The target is uL29, an archaeal protein of the large ribosomal subunit. The site is mostly helical: a stretch rich in lysine and arginine leads into a pair of glutamates and a small nonpolar patch near the C-terminus, with an arginine from early in the chain lying alongside.

Target sequence: MPILRMSQIREMSREDQERRLEEFRTELSKVKTMIKAGGSIENPGRVKALKKTIARVLTVMREEELAS

The starting binder, an antibody Fv: VH: QVQLVQSGAEVKKPGSSVKVSCKASGGTFSTSWIHWVRQAPGQGLEWMGGILTGFDDTDYNQRFKGRVTITADESTSTAYMELSSLRSEDTAVYYCARPIDDEYTEIIWAYWGQGTLVTVSS VL: DIVMTQTPLSLSVTPGQPASISCRSSQSLSSEKKRTYVHWYLQKPGQSPQLLIYFLSKRFSGVPDRFSGSGSGTDFTLKISRVEAEDVGVYYCMQGWSDPITFGQGTKLEIK

Every structure and outcome here is predicted by a model, and none is measured. Binder residues are marked HC (heavy chain) or LC (light chain) and numbered sequentially along each chain, not by an antibody scheme. Each mutant is compared with the baseline, the best design so far.

## HC D57→Y

Can tyrosine replace HC D57, a CDR-H2 aspartate that rests against target K52 and forms a salt bridge with target R56? The mutant is predicted to bind worse. The tyrosine cannot be placed reliably, but giving up a negative charge beside two basic residues is a plausible cause.

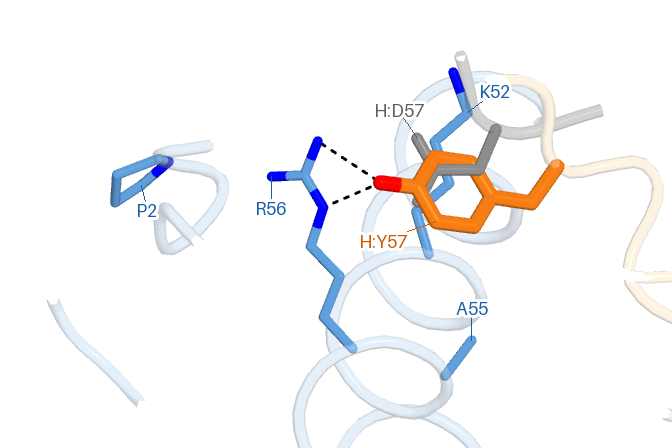
HC D57→Y, with the old side chain in gray, the new one in orange, and target residues including K52, A55 and R56 in blue. The close-ups each come from a single predicted structure, whose polar contacts are dashed; the text follows the consensus of the predictions, so the two can differ.

## LC F55→I

LC F55, in CDR-L2, lays its ring against target E63 and A67. Will another hydrophobic residue do? Isoleucine comes out behind in the prediction, with no trustworthy geometry to inspect. Its shorter, branched side chain may fail to span the same surface.

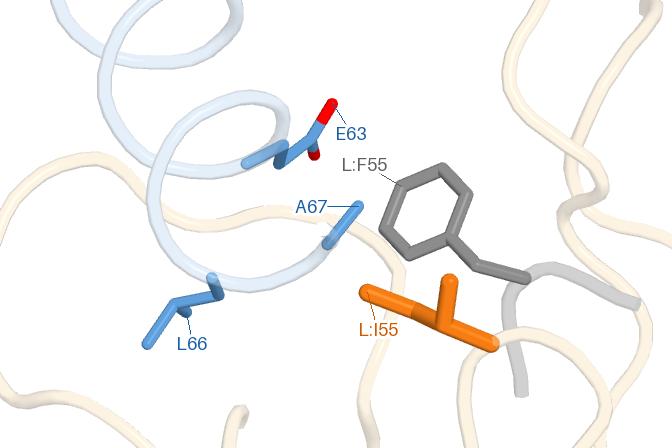
LC F55→I beside target E63, L66 and A67.

## HC Y104→H

What if histidine replaces HC Y104, the CDR-H3 residue that covers target A55, L58 and T59 and makes a backbone hydrogen bond to that threonine? Predicted affinity falls. The new arrangement is uncertain, though a smaller, more polar ring probably suits this largely nonpolar patch less well.

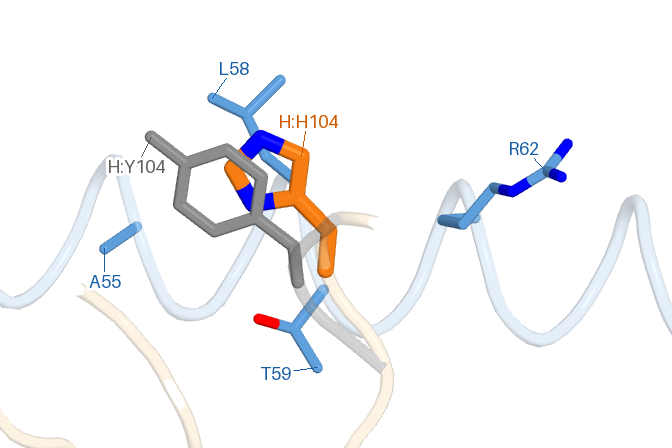
HC Y104→H with target A55, L58, T59 and R62.

## HC T58→E

HC T58, in CDR-H2, only grazes target R56. Does a negative charge here make a difference? The prediction hardly moves, and threonine stays. The glutamate remains just as marginal to the arginine, apparently too poorly placed to form a salt bridge.

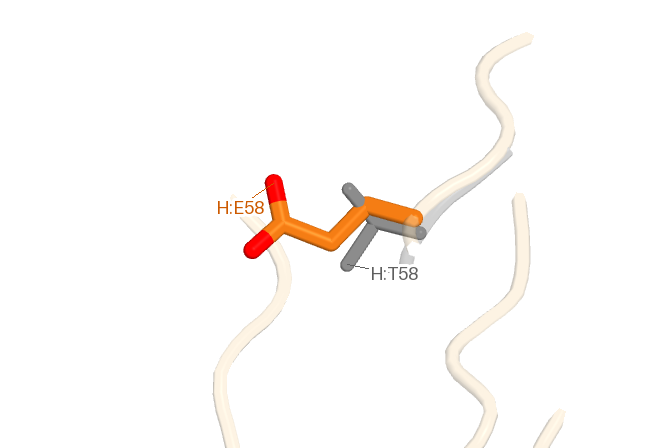
HC T58→E, with no target residue close enough to be drawn.

## LC Y37→P

How does proline fare in place of LC Y37, which leans on target R10 from CDR-L1? The substitution is computed to be unfavorable, and no dependable pose emerges. Proline removes a broad aromatic surface and constrains the backbone, and either effect could be responsible.

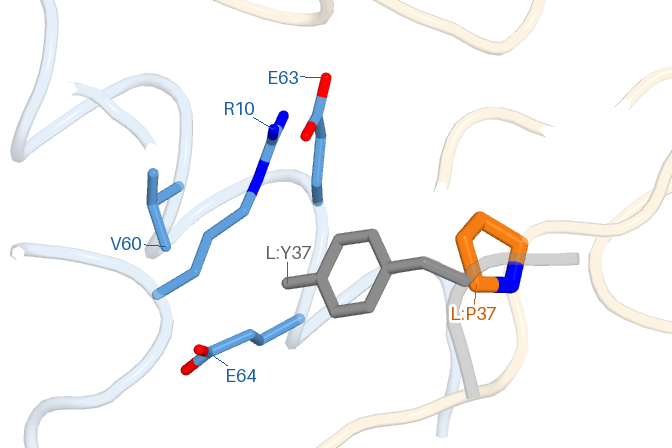
LC Y37→P near target R10, V60, E63 and E64.

## LC F55→K

Can lysine take over from LC F55 against target E63 and A67? The two are about level in the prediction, so phenylalanine is retained. Lysine lies along target L66 and A67 and hydrogen-bonds to the backbone of target E63. Elsewhere, LC K33 gains a hydrogen bond to the backbone of target R10, while losses include the salt bridge from HC D59 to target R56. Since isoleucine does worse here, reach may matter more than hydrophobicity alone.

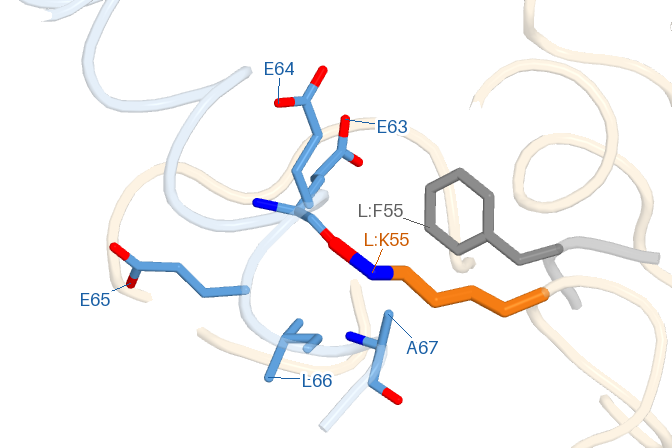
LC F55→K alongside target residues E63 through A67.

## LC G96→N

LC G96, in CDR-L3, makes a backbone hydrogen bond to target R10. What happens when it becomes asparagine? Predicted binding is essentially unchanged, and the baseline stands. Asparagine keeps that bond and adds one to target E63, but HC E106 loses its own bond to that glutamate, so the changes may cancel. The salt bridge to target R62 also passes from HC D101 to HC D102.

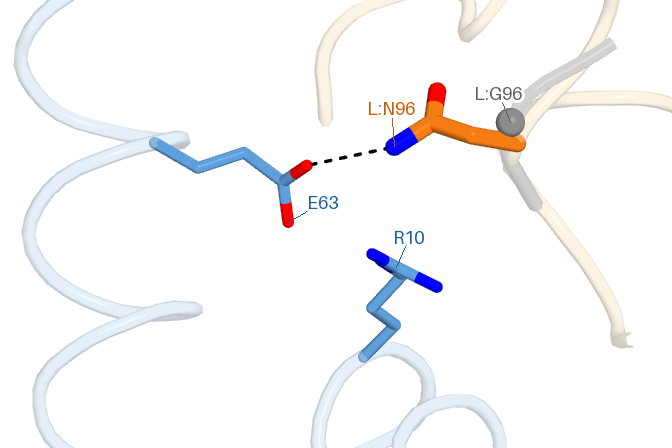
LC G96→N with target R10 and E63.

## HC E106→K

HC E106, in CDR-H3, forms a salt bridge with target R10 and a backbone hydrogen bond to target E63, whose negative charge lies close to its own. What does reversing the charge do? Predicted affinity rises sharply, and this mutant becomes the baseline.

Lysine preserves the backbone bond and settles against target M6. The salt bridge is gone, which suggests that relieving the repulsion with target E63 is worth more. An attractive pair has to be judged together with the other charges around it.

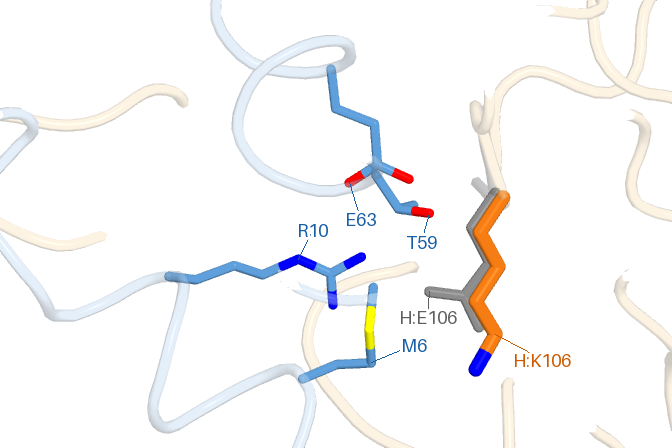
HC E106→K among target M6, R10, T59 and E63.

## HC W33→Y

Does ring size matter at HC W33, a CDR-H1 residue that just brushes target T59? Tyrosine makes no clear difference to the prediction and is not adopted. Its contact is equally faint. A few CDR-H3 contacts disappear, including the backbone bond from HC Y104 to target T59, without an evident cost.

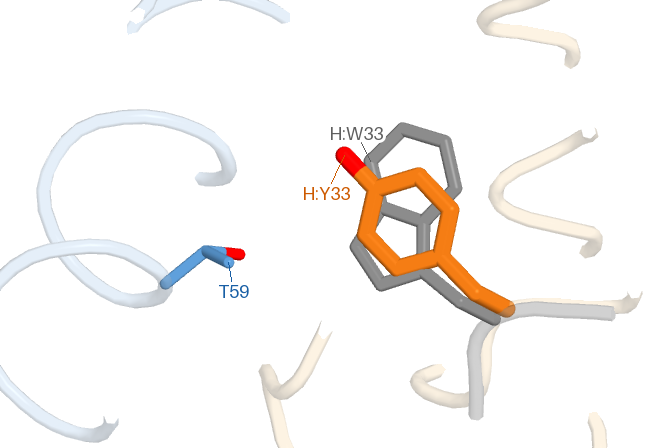
HC W33→Y next to target T59.

## LC K58→S

LC K58, in CDR-L2, sits against target A67 and S68 and hydrogen-bonds to the latter's backbone. Can a small polar residue do this job? With serine, the modelled interface deteriorates. Only a glancing contact with target A67 remains, so serine seems too short to reach the end of the target chain.

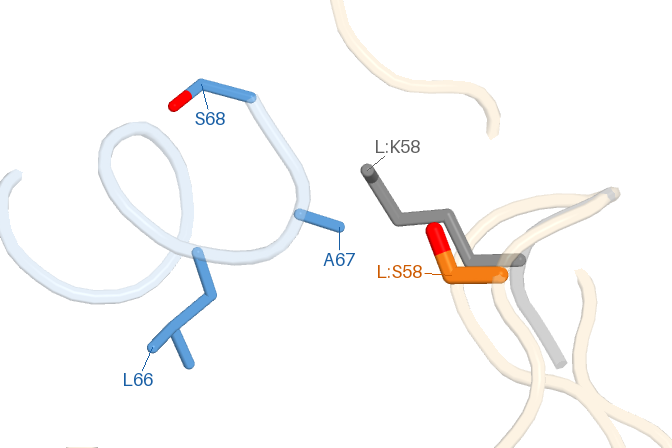
LC K58→S near target L66, A67 and S68.

## LC K58→V

What about nonpolar valine where LC K58 meets target A67 and S68? This mutant is also predicted to bind worse. Valine makes no lasting contact with the target, and although a few contacts form elsewhere, others break. Both replacements point to a need for lysine's length and its hydrogen-bonding tip.

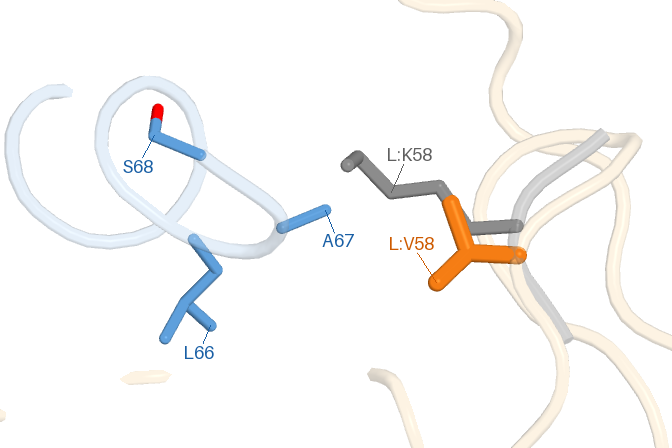
LC K58→V near target L66, A67 and S68.

## HC D101→G

HC D101, in CDR-H3, pairs its charge with target R62. What follows from removing the side chain? The computed result is a draw, and aspartate is kept. Glycine has no stable contact, and HC Y104 loses its backbone bond to target T59. A new salt bridge between HC D56 and target K48 may compensate.

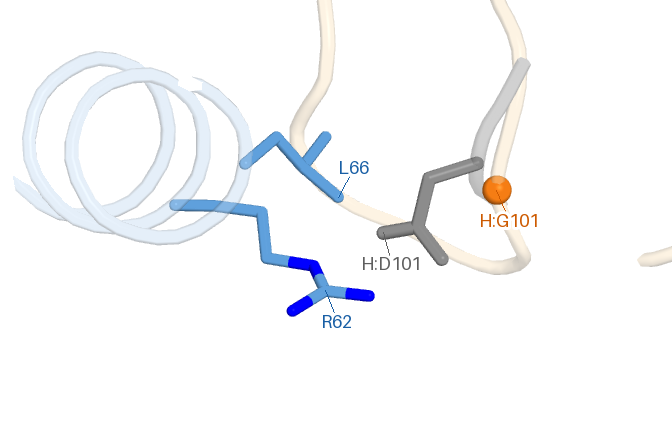
HC D101→G with target R62 and L66.

## LC G96→R

How does arginine fare at LC G96, whose backbone bonds to target R10? It comes out far behind in the prediction. There is no reliable structure to explain why, but a position that accepts neutral asparagine evidently has some room. Arginine's much greater length, or its positive charge beside target R10, is the likely problem.

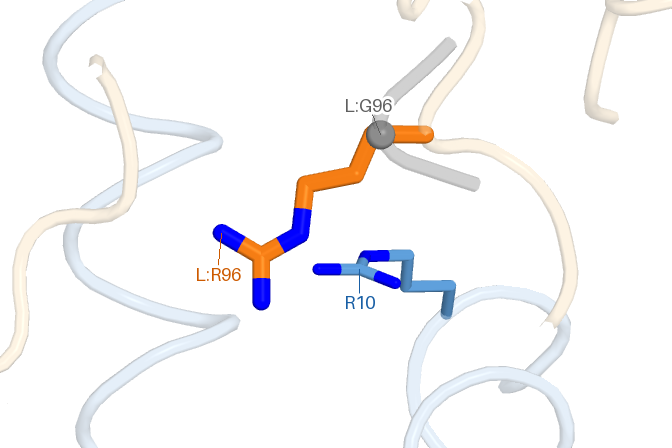
LC G96→R beside target R10.

## HC I107→S

HC I107, in CDR-H3, presses a hydrocarbon side chain against target E63. What changes with serine? The modelled interface improves, and the substitution joins HC K106 in the baseline.

Serine hydrogen-bonds to target E63 through both backbone and side chain, and a hydroxyl is probably a better neighbor for a carboxylate. CDR-H2 also gains contacts: HC L52 meets target A55, while HC D57 and HC T58 form a salt bridge and a backbone bond, respectively, with target K52. HC Y104 and HC K106 lose some packing, so the benefit may reflect a wider adjustment.

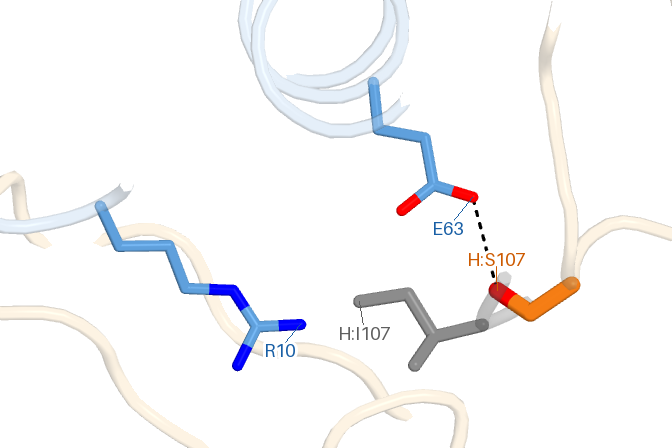
HC I107→S with target R10 and E63.

## LC R35→I

In the current baseline, LC R35 of CDR-L1 touches target E64 and A67 and hydrogen-bonds to that glutamate's backbone. Can isoleucine stand in for it? The change is computed to be favorable and is carried forward. Isoleucine keeps both packing contacts without the hydrogen bond. A compact, less flexible side chain may be easier to seat here, though the contacts alone do not explain the gain.

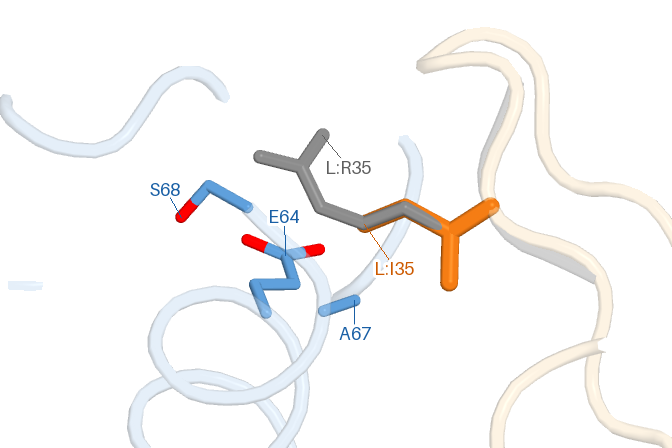
LC R35→I beside target E64, A67 and S68.

## HC W33→Y on the updated baseline

HC W33 now hydrogen-bonds to target T59. Does tyrosine behave differently in this setting? Predicted affinity again holds steady, and tryptophan stays. Tyrosine bonds to the same threonine, suggesting that either polar aromatic can serve, although HC E103 loses its packing against target R62.

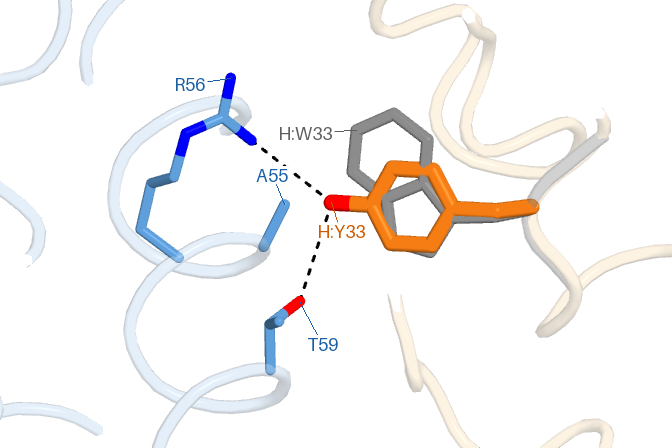
HC W33→Y with target A55, R56 and T59.

## HC F55→Q

HC F55, in CDR-H2, spreads across target K51, I54, A55 and L58. What is the effect of glutamine? The prediction is about the same, so the baseline keeps phenylalanine. Glutamine merely skims target K51, and HC W33 and HC L52 lose contacts too, while HC Y104 regains target A55. The contacts do not explain why so much lost packing costs so little.

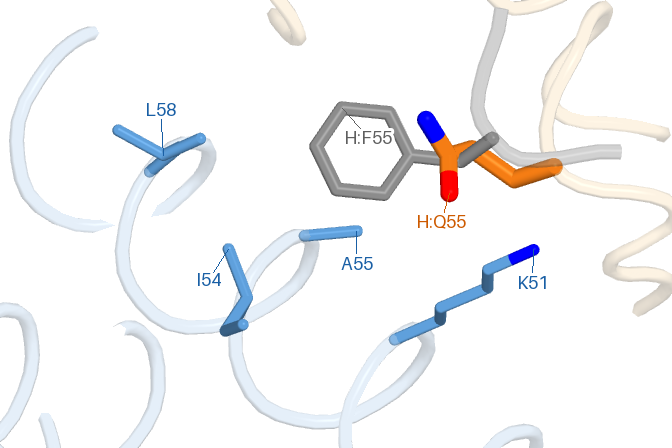
HC F55→Q facing target K51, I54, A55 and L58.

## What uL29 wants from a binder

The best design combines HC E106→K + HC I107→S + LC R35→I. It is predicted to bind far better than the starting Fv, and its interface is modelled with confidence.

Its sequence: VH: QVQLVQSGAEVKKPGSSVKVSCKASGGTFSTSWIHWVRQAPGQGLEWMGGILTGFDDTDYNQRFKGRVTITADESTSTAYMELSSLRSEDTAVYYCARPIDDEYTKSIWAYWGQGTLVTVSS VL: DIVMTQTPLSLSVTPGQPASISCRSSQSLSSEKKITYVHWYLQKPGQSPQLLIYFLSKRFSGVPDRFSGSGSGTDFTLKISRVEAEDVGVYYCMQGWSDPITFGQGTKLEIK

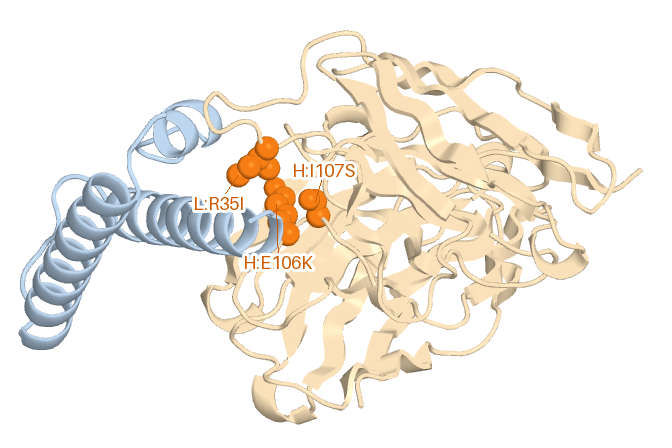
The final complex, with the target in pale blue, the binder in pale orange, and side chains that differ from the start as orange spheres.

The clearest preference in the predictions concerns target E63. They favor lysine over glutamate at HC 106 and a small polar residue over isoleucine at HC 107. Both positions make backbone hydrogen bonds to that glutamate in the final model, where the serine's side-chain bond is no longer evident.

Along the basic stretch, the modelled binder supplies acids: HC D57 and HC D59 for target K52 and R56, and HC D101 and HC E103 for target R62. Replacing HC D57 with tyrosine is costly, whereas HC D101 appears dispensable. Between these charged groups, tyrosine is favored over histidine at HC 104, next to target L58.

At the target's C-terminal end, the predictions favor isoleucine at LC 35 and side chains with reach nearby: phenylalanine or lysine at LC 55, and lysine at LC 58. LC K33 pairs with target E64, while LC Y37 and LC W97 hold target R10.

HC 33, HC 55 and HC 58 each tolerate the replacement tried. The predictions argue against an acid close to target E63, shorter side chains at LC 55 or LC 58, proline at LC 37 and, most strongly among the unfavorable substitutions, arginine at LC 96 beside target R10.